Q: What surface does this 92-residue minibinder cover on its target, a tyrosine specific protein phosphatases domain-containing protein from Turicibacter?

Target: MEIKIMSQQEAQNWSYDQWMGVALLISILGTHSKIPTFYKNPRIIEKISLTFDDIQTVQENHTLLSEEHCLQIRDFVLEHAEEVECIVIHCYTGVSRAAAIAFAICHLLNLDDTWIWVSERYYPNKYCVHKLNRVLNLGLTEQDIQSRYQYKEKKHQLS

Starting binder: SSFASAIAASAAQSRRLLRKARELLRKLRRLFDDDGSDDGEIDRESLVYKILIVIKRGSAQGNPQFDELRQILIELLRRNGMDDFLRYVLHQ

Predicted structure:
Amino acid sequence: MEIKIMSQQEAQNWSYDQWMGVALLISILGTHSKIPTFYKNPRIIEKISLTFDDIQTVQENHTLLSEEHCLQIRDFVLEHAEEVECIVIHCYTGVSRAAAIAFAICHLLNLDDTWIWVSERYYPNKYCVHKLNRVLNLGLTEQDIQSRYQYKEKKHQLS
Amino acid sequence: SSFASAIAASAAQSRRLLRKARELLRKLRRLFDDDGSDDGEIDRESLVYKILIVIKRGSAQGNPQFDELRQILIELLRRNGMDDFLRYVLHQ
Repeated sequence: MEIKIMSQQEAQNWSYDQWMGVALLISILGTHSKIPTFYKNPRIIEKISLTFDDIQTVQENHTLLSEEHCLQIRDFVLEHAEEVECIVIHCYTGVSRAAAIAFAICHLLNLDDTWIWVSERYYPNKYCVHKLNRVLNLGLTEQDIQSRYQYKEKKHQLS
Repeated sequence: SSFASAIAASAAQSRRLLRKARELLRKLRRLFDDDGSDDGEIDRESLVYKILIVIKRGSAQGNPQFDELRQILIELLRRNGMDDFLRYVLHQ
């Protein structure tokens, strides 16, 4: 099982790949974003779209990740994970929201998540990580999460 | 966990994969029988991919019942004229 994080443009380009592995697509959109078009590829066997913004606190005209979003992601992944080789998660940049969802999916599927944290490409949205951990009962302690962000911040400052 | 727990978990997964493969095969058979939607071809192809992945996972665990399920899929595709997809399945 492979988990991949993409930007929106990368995911759109990927949907036209005739040689892709059999996959799930989790599409994360912003509240005011245009709806992207994906190629209707039969190897993308299931798709879910969720709308929430890259924010940390309640903001006017914006949407935080909700409990319902978390449960929808869990149910979607657990229903279909054995039917695919890959799960692709995208948001607009592929840096923050998609990385937080990928973190949660790794723990749901009992997969290693270190690749998300060691990469300079990702910075998981903190609000999303804490909400997913709590709502989905992923089993991470506060120290487990803090250690991941401390590593990320330390490496960013040194590079 | 203990060795006995690991064996039990593997056996439980194999049984779950068998149930899922059989359910998906029944669904594919119904889609062929209820032949009335323009979207049915894409739904059929995606469903064949799901079945192939589940069979691949079950076969990797060494359960020979997945060989039988693969033959059922081959016959279903042959009966329903999915020759290009049948050729793909036979090379898996």

A: It covers a glutamate-rich stretch, including target E79, E82, E83 and E85, and a neighboring patch where target V22, P42 and I45 offer nonpolar surface amid the charged K40, R43 and E46. The binder's first helix meets the acidic stretch, while its second spans both areas. Every structure and binding outcome here is a prediction from modeled complexes, not a measurement.

Q: Binder D39, in the second helix, forms a salt bridge with target K40. Does D39N tend to improve or spoil binding?

A: It is predicted to do neither, so the starting design remains the running best. The neutral asparagine only grazes target K40, which suggests that the salt bridge contributes little.

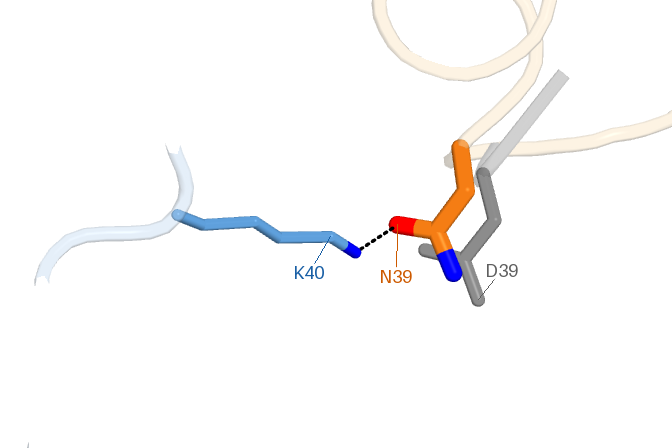
Binder swap D39N beside target K40, with the old side chain gray, the new one orange and the target blue. The close-ups each come from a single predicted structure, whose polar contacts are dashed; the text follows the consensus of the predictions, so the two can differ.

Q: Binder L17, in the first helix, rests against target E82. With L17F, would the binder hold on more firmly?

A: No, less firmly, by prediction. Phenylalanine still lies against target E82, so the contacts don't explain the loss. Its rigid ring may fit less comfortably than leucine.

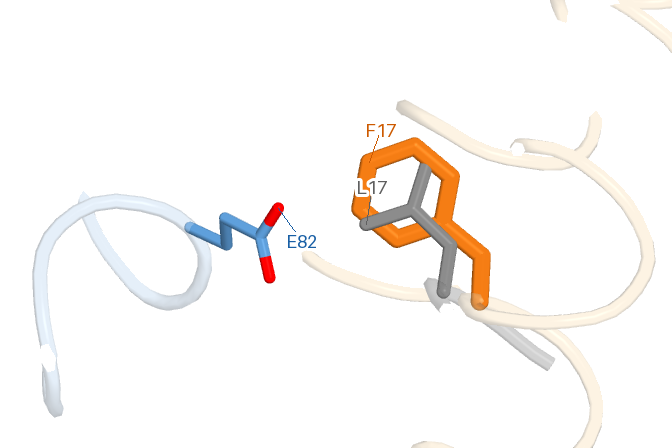
Binder swap L17F beside target E82.

Q: What is the expected effect of L17V, at that same leucine against target E82?

A: It is expected to diminish binding, and leucine stays. Valine hardly reaches target E82, probably because it is too short to cover the carbon portion of the glutamate.

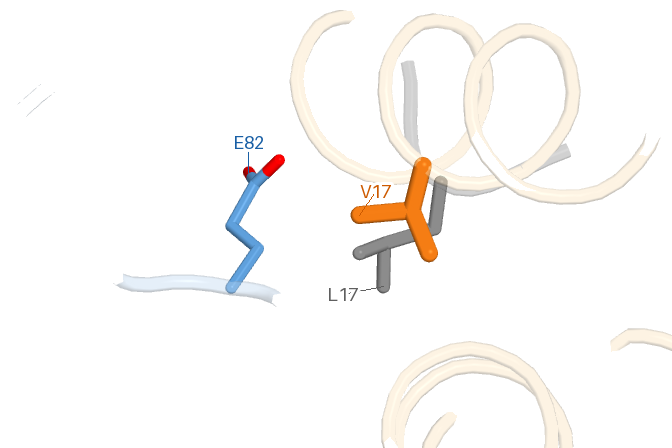
Binder swap L17V beside target E82.

Q: In the second helix, binder S46 hydrogen-bonds to the backbone of target P42 and touches I45, while binder Y49 lies against target V22, P42 and R43. What's the verdict on S46R with Y49F?

A: Favorable: predicted binding is stronger, and this mutant becomes the running best. Binder R46 lies along target P42 and I45 and hydrogen-bonds to the I44 backbone, while binder F49 keeps the tyrosine's partners. Binder Y88 also gains contact with target W19 and a hydrogen bond to the Q18 backbone. Arginine's reach may cover more of the loop, and phenylalanine may suit the nonpolar patch, but neither swap can be credited alone.

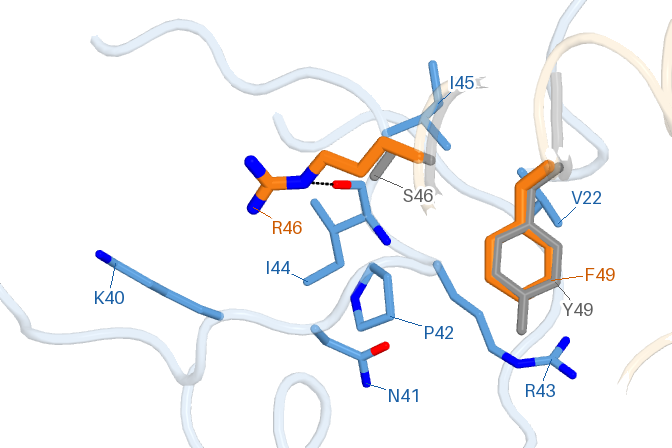
Binder swaps S46R and Y49F with target V22 and the loop from K40 to I45.

Q: Binder I53, in the second helix, nestles among target V22, E83, V84 and E85. Would I53V count as affinity-maturing?

A: No, predicted affinity stays flat, and the running best keeps isoleucine. Valine touches the same residues, so a slightly smaller branched, nonpolar side chain seems sufficient.

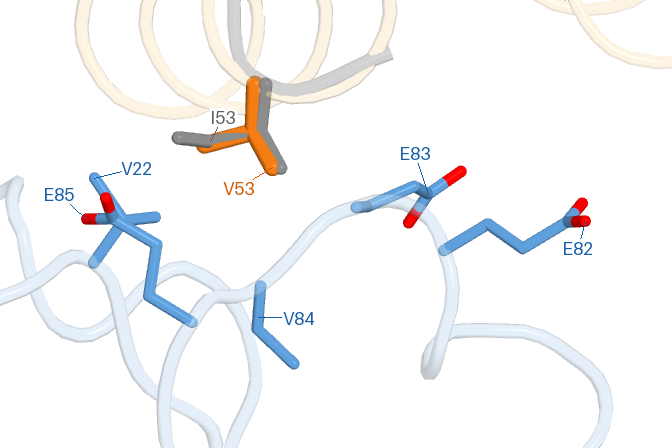
Binder swap I53V among target V22 and E82 through E85.

Q: Binder I42, also in the second helix, touches target K40 and P42. Is binding gained or reduced with I42H?

A: Neither; it is computed to be about the same, and the swap is left behind. Histidine keeps both contacts. Binder R46 shifts its backbone hydrogen bond from target I44 to I45 and gains a salt bridge with target E46, apparently for no net benefit.

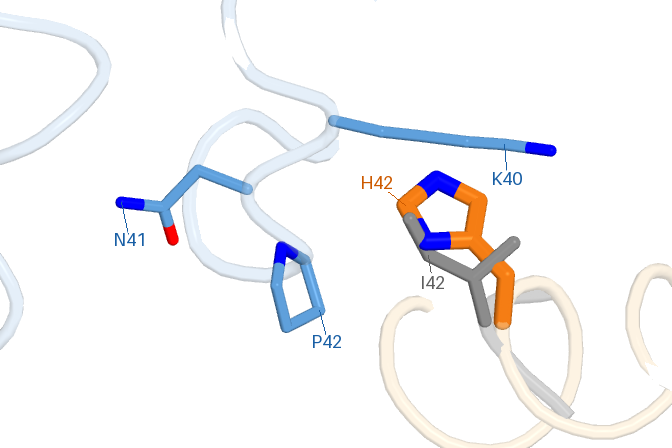
Binder swap I42H beside target K40, N41 and P42.

Q: Binder L17 leans on target E82, and the binder's terminal Q92 brushes target W19 and R43. Does L17Y with Q92T tend to improve or spoil binding?

A: It tends to spoil predicted binding. Binder Y17 still meets target E82, and binder T92 settles against target W19. The tyrosine is a plausible cause, given how phenylalanine fares there, but this mutant doesn't separate the swaps.

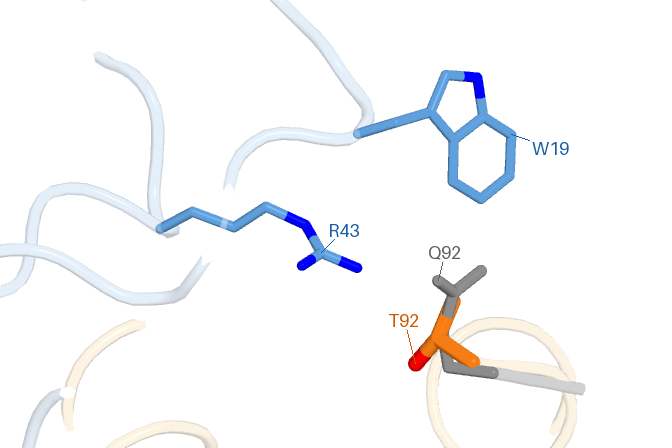
Binder swap Q92T beside target W19 and R43.

Q: With Q92G alone, at that glutamine skimming target W19 and R43, would the binder hold on more firmly?

A: No, about as firmly as the running best, in the model. Glycine makes no lasting contact with the target, suggesting that this terminal side chain is dispensable.

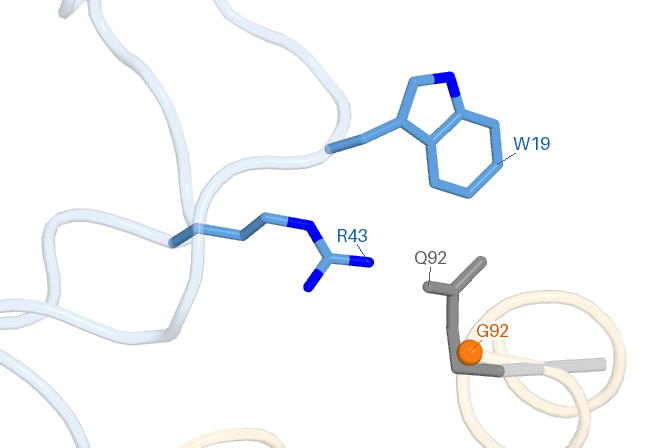
Binder swap Q92G with target W19 and R43.

Q: Binder E45, in the second helix, sits against target P42. What is the expected effect of E45Q?

A: It is expected to have no real effect. The similarly shaped glutamine keeps that contact, which probably has no need for a charge.

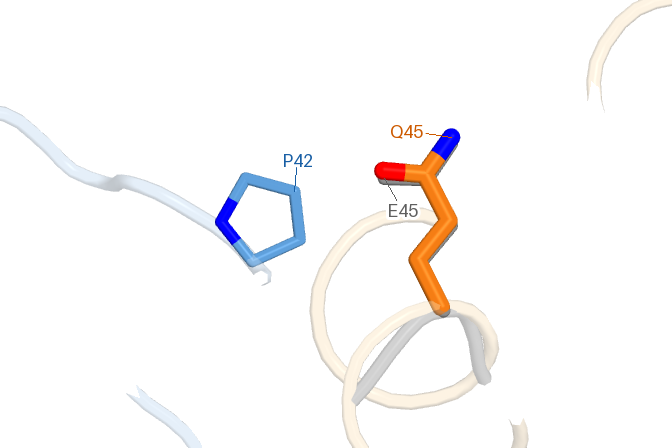
Binder swap E45Q beside target P42.

Q: What's the binding verdict on I53R, where the binder's isoleucine contacts target V22, E83, V84 and E85?

A: Strongly unfavorable: predicted binding is far weaker. The mutant cannot be placed reliably on the target, so its contacts are unknown. Despite the nearby glutamates, a long, charged side chain probably fits poorly against the two target valines.

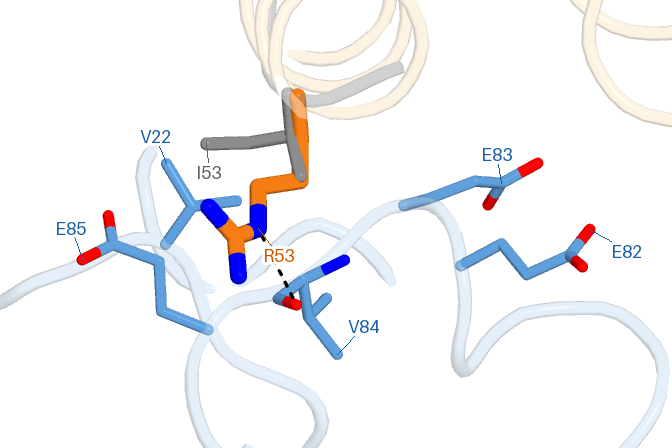
Binder swap I53R with target V22 and E82 through E85.

Q: Binder R57, in the second helix, touches target E82 and hydrogen-bonds to the backbones of E82 and V84. Would R57Y mature affinity?

A: No, modeled affinity stays flat. Tyrosine loses the hydrogen bond to target E82 but still rests on that residue and bonds to the V84 backbone. Those contacts seem to suffice without a positive charge.

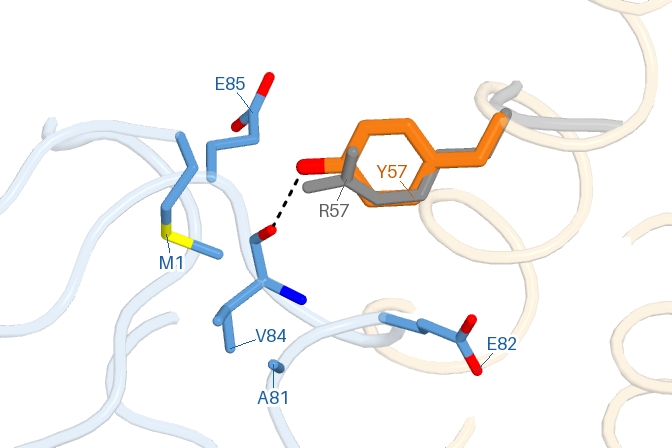
Binder swap R57Y with target M1, A81, E82, V84 and E85.

Q: Binder Y88, in the fourth helix, lies against target W19 and hydrogen-bonds to target R43 and the Q18 backbone. Is binding gained or reduced with Y88Q?

A: Neither, according to the prediction, although glutamine has no persistent contact with the target. The tyrosine's interactions may be worth less than they appear.

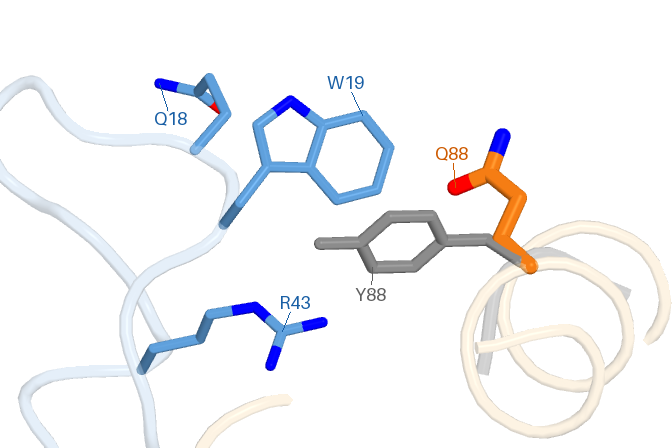
Binder swap Y88Q with target Q18, W19 and R43.

Q: Binder K50, in the second helix, runs along target I45, E46 and E83, forming a salt bridge with E46. Does K50I tend to improve or spoil binding?

A: It is predicted to spoil it badly. Isoleucine keeps target I45 and E83 but loses E46. Binder K20 and R46 lose their hydrogen bonds to the target backbone, and binder I42 leaves target P42. New hydrogen bonds, from binder Q13 to target E82 and binder R57 to the target A81 backbone, don't compensate. Lysine likely anchors this region by combining a nonpolar stem with a positive tip.

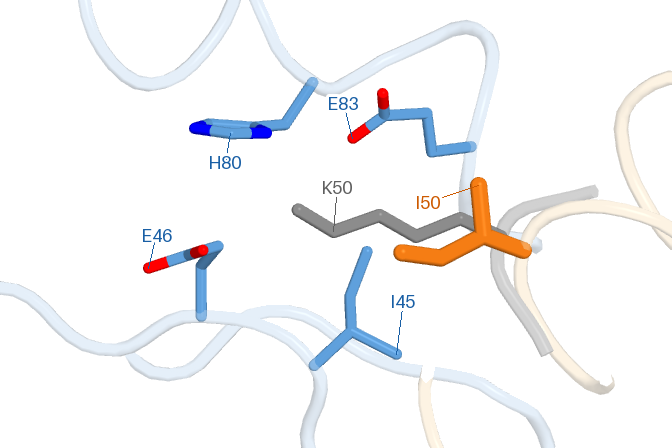
Binder swap K50I among target I45, E46, H80 and E83.

Q: Binder K56, further along that helix, forms a salt bridge with target E85. Would K56R hold the target more firmly?

A: No, the expected hold is about the same. Arginine preserves the bridge and also lies against target E85, so either positive residue appears to serve.

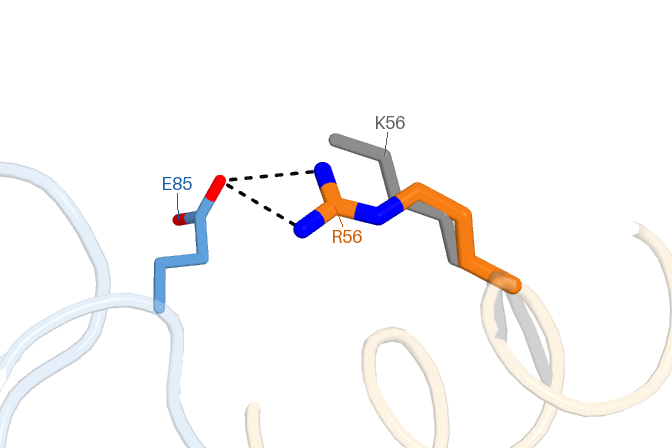
Binder swap K56R beside target E85.

Q: Binder R46 touches target P42 and I45 and bonds to the I44 backbone, while binder F49 covers target V22, P42 and R43. What is the expected effect of R46E with F49M?

A: The pair is expected to diminish binding greatly, and no trustworthy bound arrangement emerges. The new glutamate might be repelled by the target's own E46, and methionine lacks the ring's broad face, but the blame can't be divided.

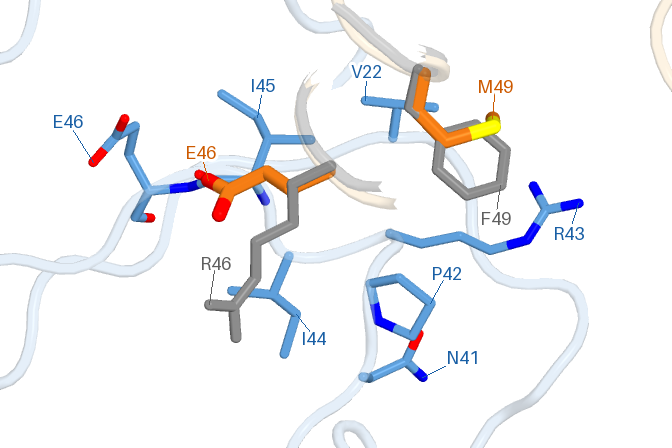
Binder swaps R46E and F49M, laid onto the running best's pose, with target V22 and N41 through E46.

Q: Binder V89, in the fourth helix, has no regular contact with the target. What's the verdict on V89A?

A: Favorable: computed binding is stronger, and this mutant becomes the running best. Alanine doesn't engage the target either, but neighboring binder Y88 now rests against target R43, while binder I42 loses target K40. A smaller side chain may let the helix settle differently, though the contacts don't clearly explain the gain.

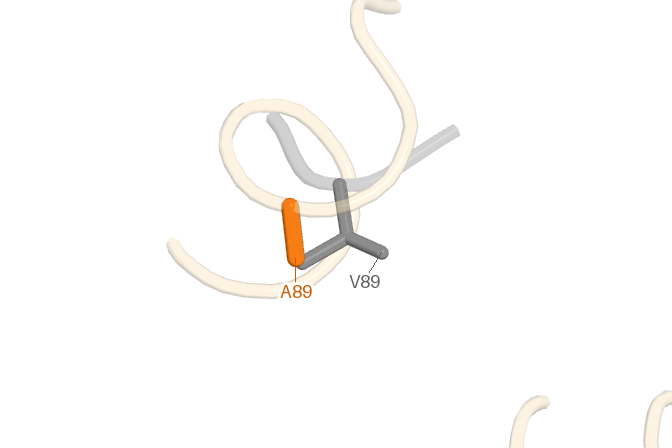
Binder swap V89A, with no target residue near enough to draw.

Q: Binder L17 touches target E82, and binder I53 sits among target V22, E83, V84 and E85. Would L17R with I53Y be affinity-maturing?

A: No, it sharply erodes predicted affinity. Binder R17 forms a salt bridge with target E82, and binder Y53 bonds to the target V84 backbone but loses V22. The binder also loses K56's salt bridge and the hydrogen bonds from K20 and R57 to the backbones of target E79 and E82, respectively. The larger side chains may displace their neighbors, though either swap could be responsible.

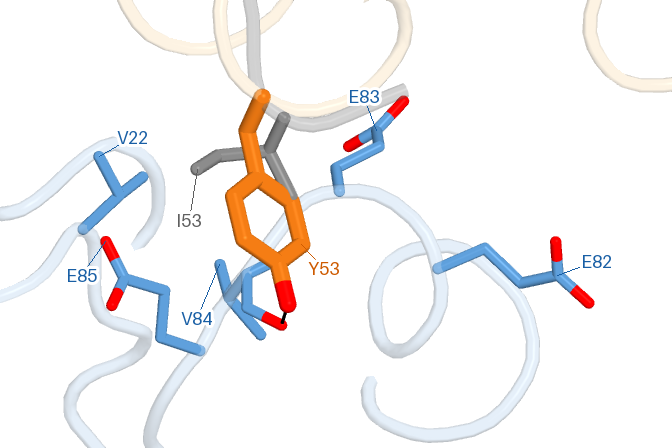
Binder swap I53Y with target V22 and E82 through E85.

Q: Binder K20, in the first helix, lies against target E83, forms a salt bridge with it and bonds to the E79 backbone. Nearby, binder L17 meets target E82. Is binding gained or reduced with L17F plus K20E?

A: Reduced, in the prediction. Binder F17 still touches target E82, but binder E20 brings negative charge close to target E82 and E83, and binder V54 loses contact with E83. Repulsion is plausible, yet L17F alone is also unfavorable, so the share due to K20E is uncertain.

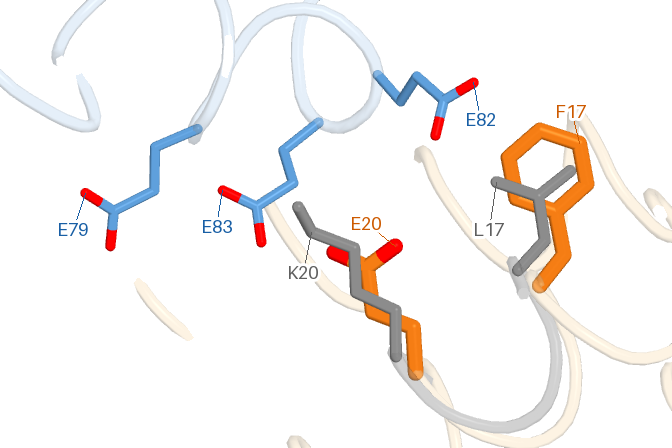
Binder swaps L17F and K20E beside target E79, E82 and E83.

Q: Which design is best overall?

A: The mutant carrying S46R, Y49F and V89A. It is predicted to bind better than the start, and its interface is modeled with confidence.

Final binder: SSFASAIAASAAQSRRLLRKARELLRKLRRLFDDDGSDDGEIDRERLVFKILIVIKRGSAQGNPQFDELRQILIELLRRNGMDDFLRYALHQ

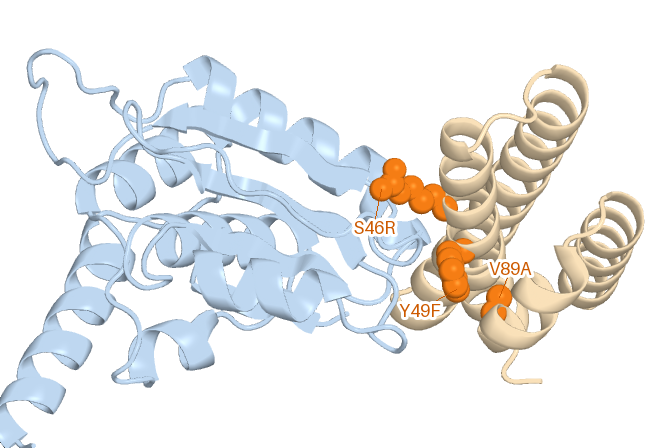
The whole final complex, with the target pale blue, the binder pale orange and the side chains changed by S46R, Y49F and V89A as orange spheres.

Q: What does this target want from a binder?

A: The predictions favor an interface centered on the binder's second helix. They favor lysine at binder position 50, pairing with target E46, and a compact nonpolar residue at 53, isoleucine or valine, against target V22 and V84. Arginine at 46 and phenylalanine at 49 are favored together over the target's P42 loop. On the first helix, leucine is the preferred residue tried at 17, and lysine at 20 plausibly complements the acidic stretch. Away from direct contact, alanine is favored over valine at 89.

Binder positions 39, 42, 45, 56, 57, 88 and 92 each tolerate the single swap tried, without predicted gain. The predictions discourage valine or an aromatic ring at 17, isoleucine at 50 and arginine at 53. With less certainty, because those swaps come in pairs, they also discourage tyrosine at 53 and negative charge at 20 or 46, near the target's glutamates.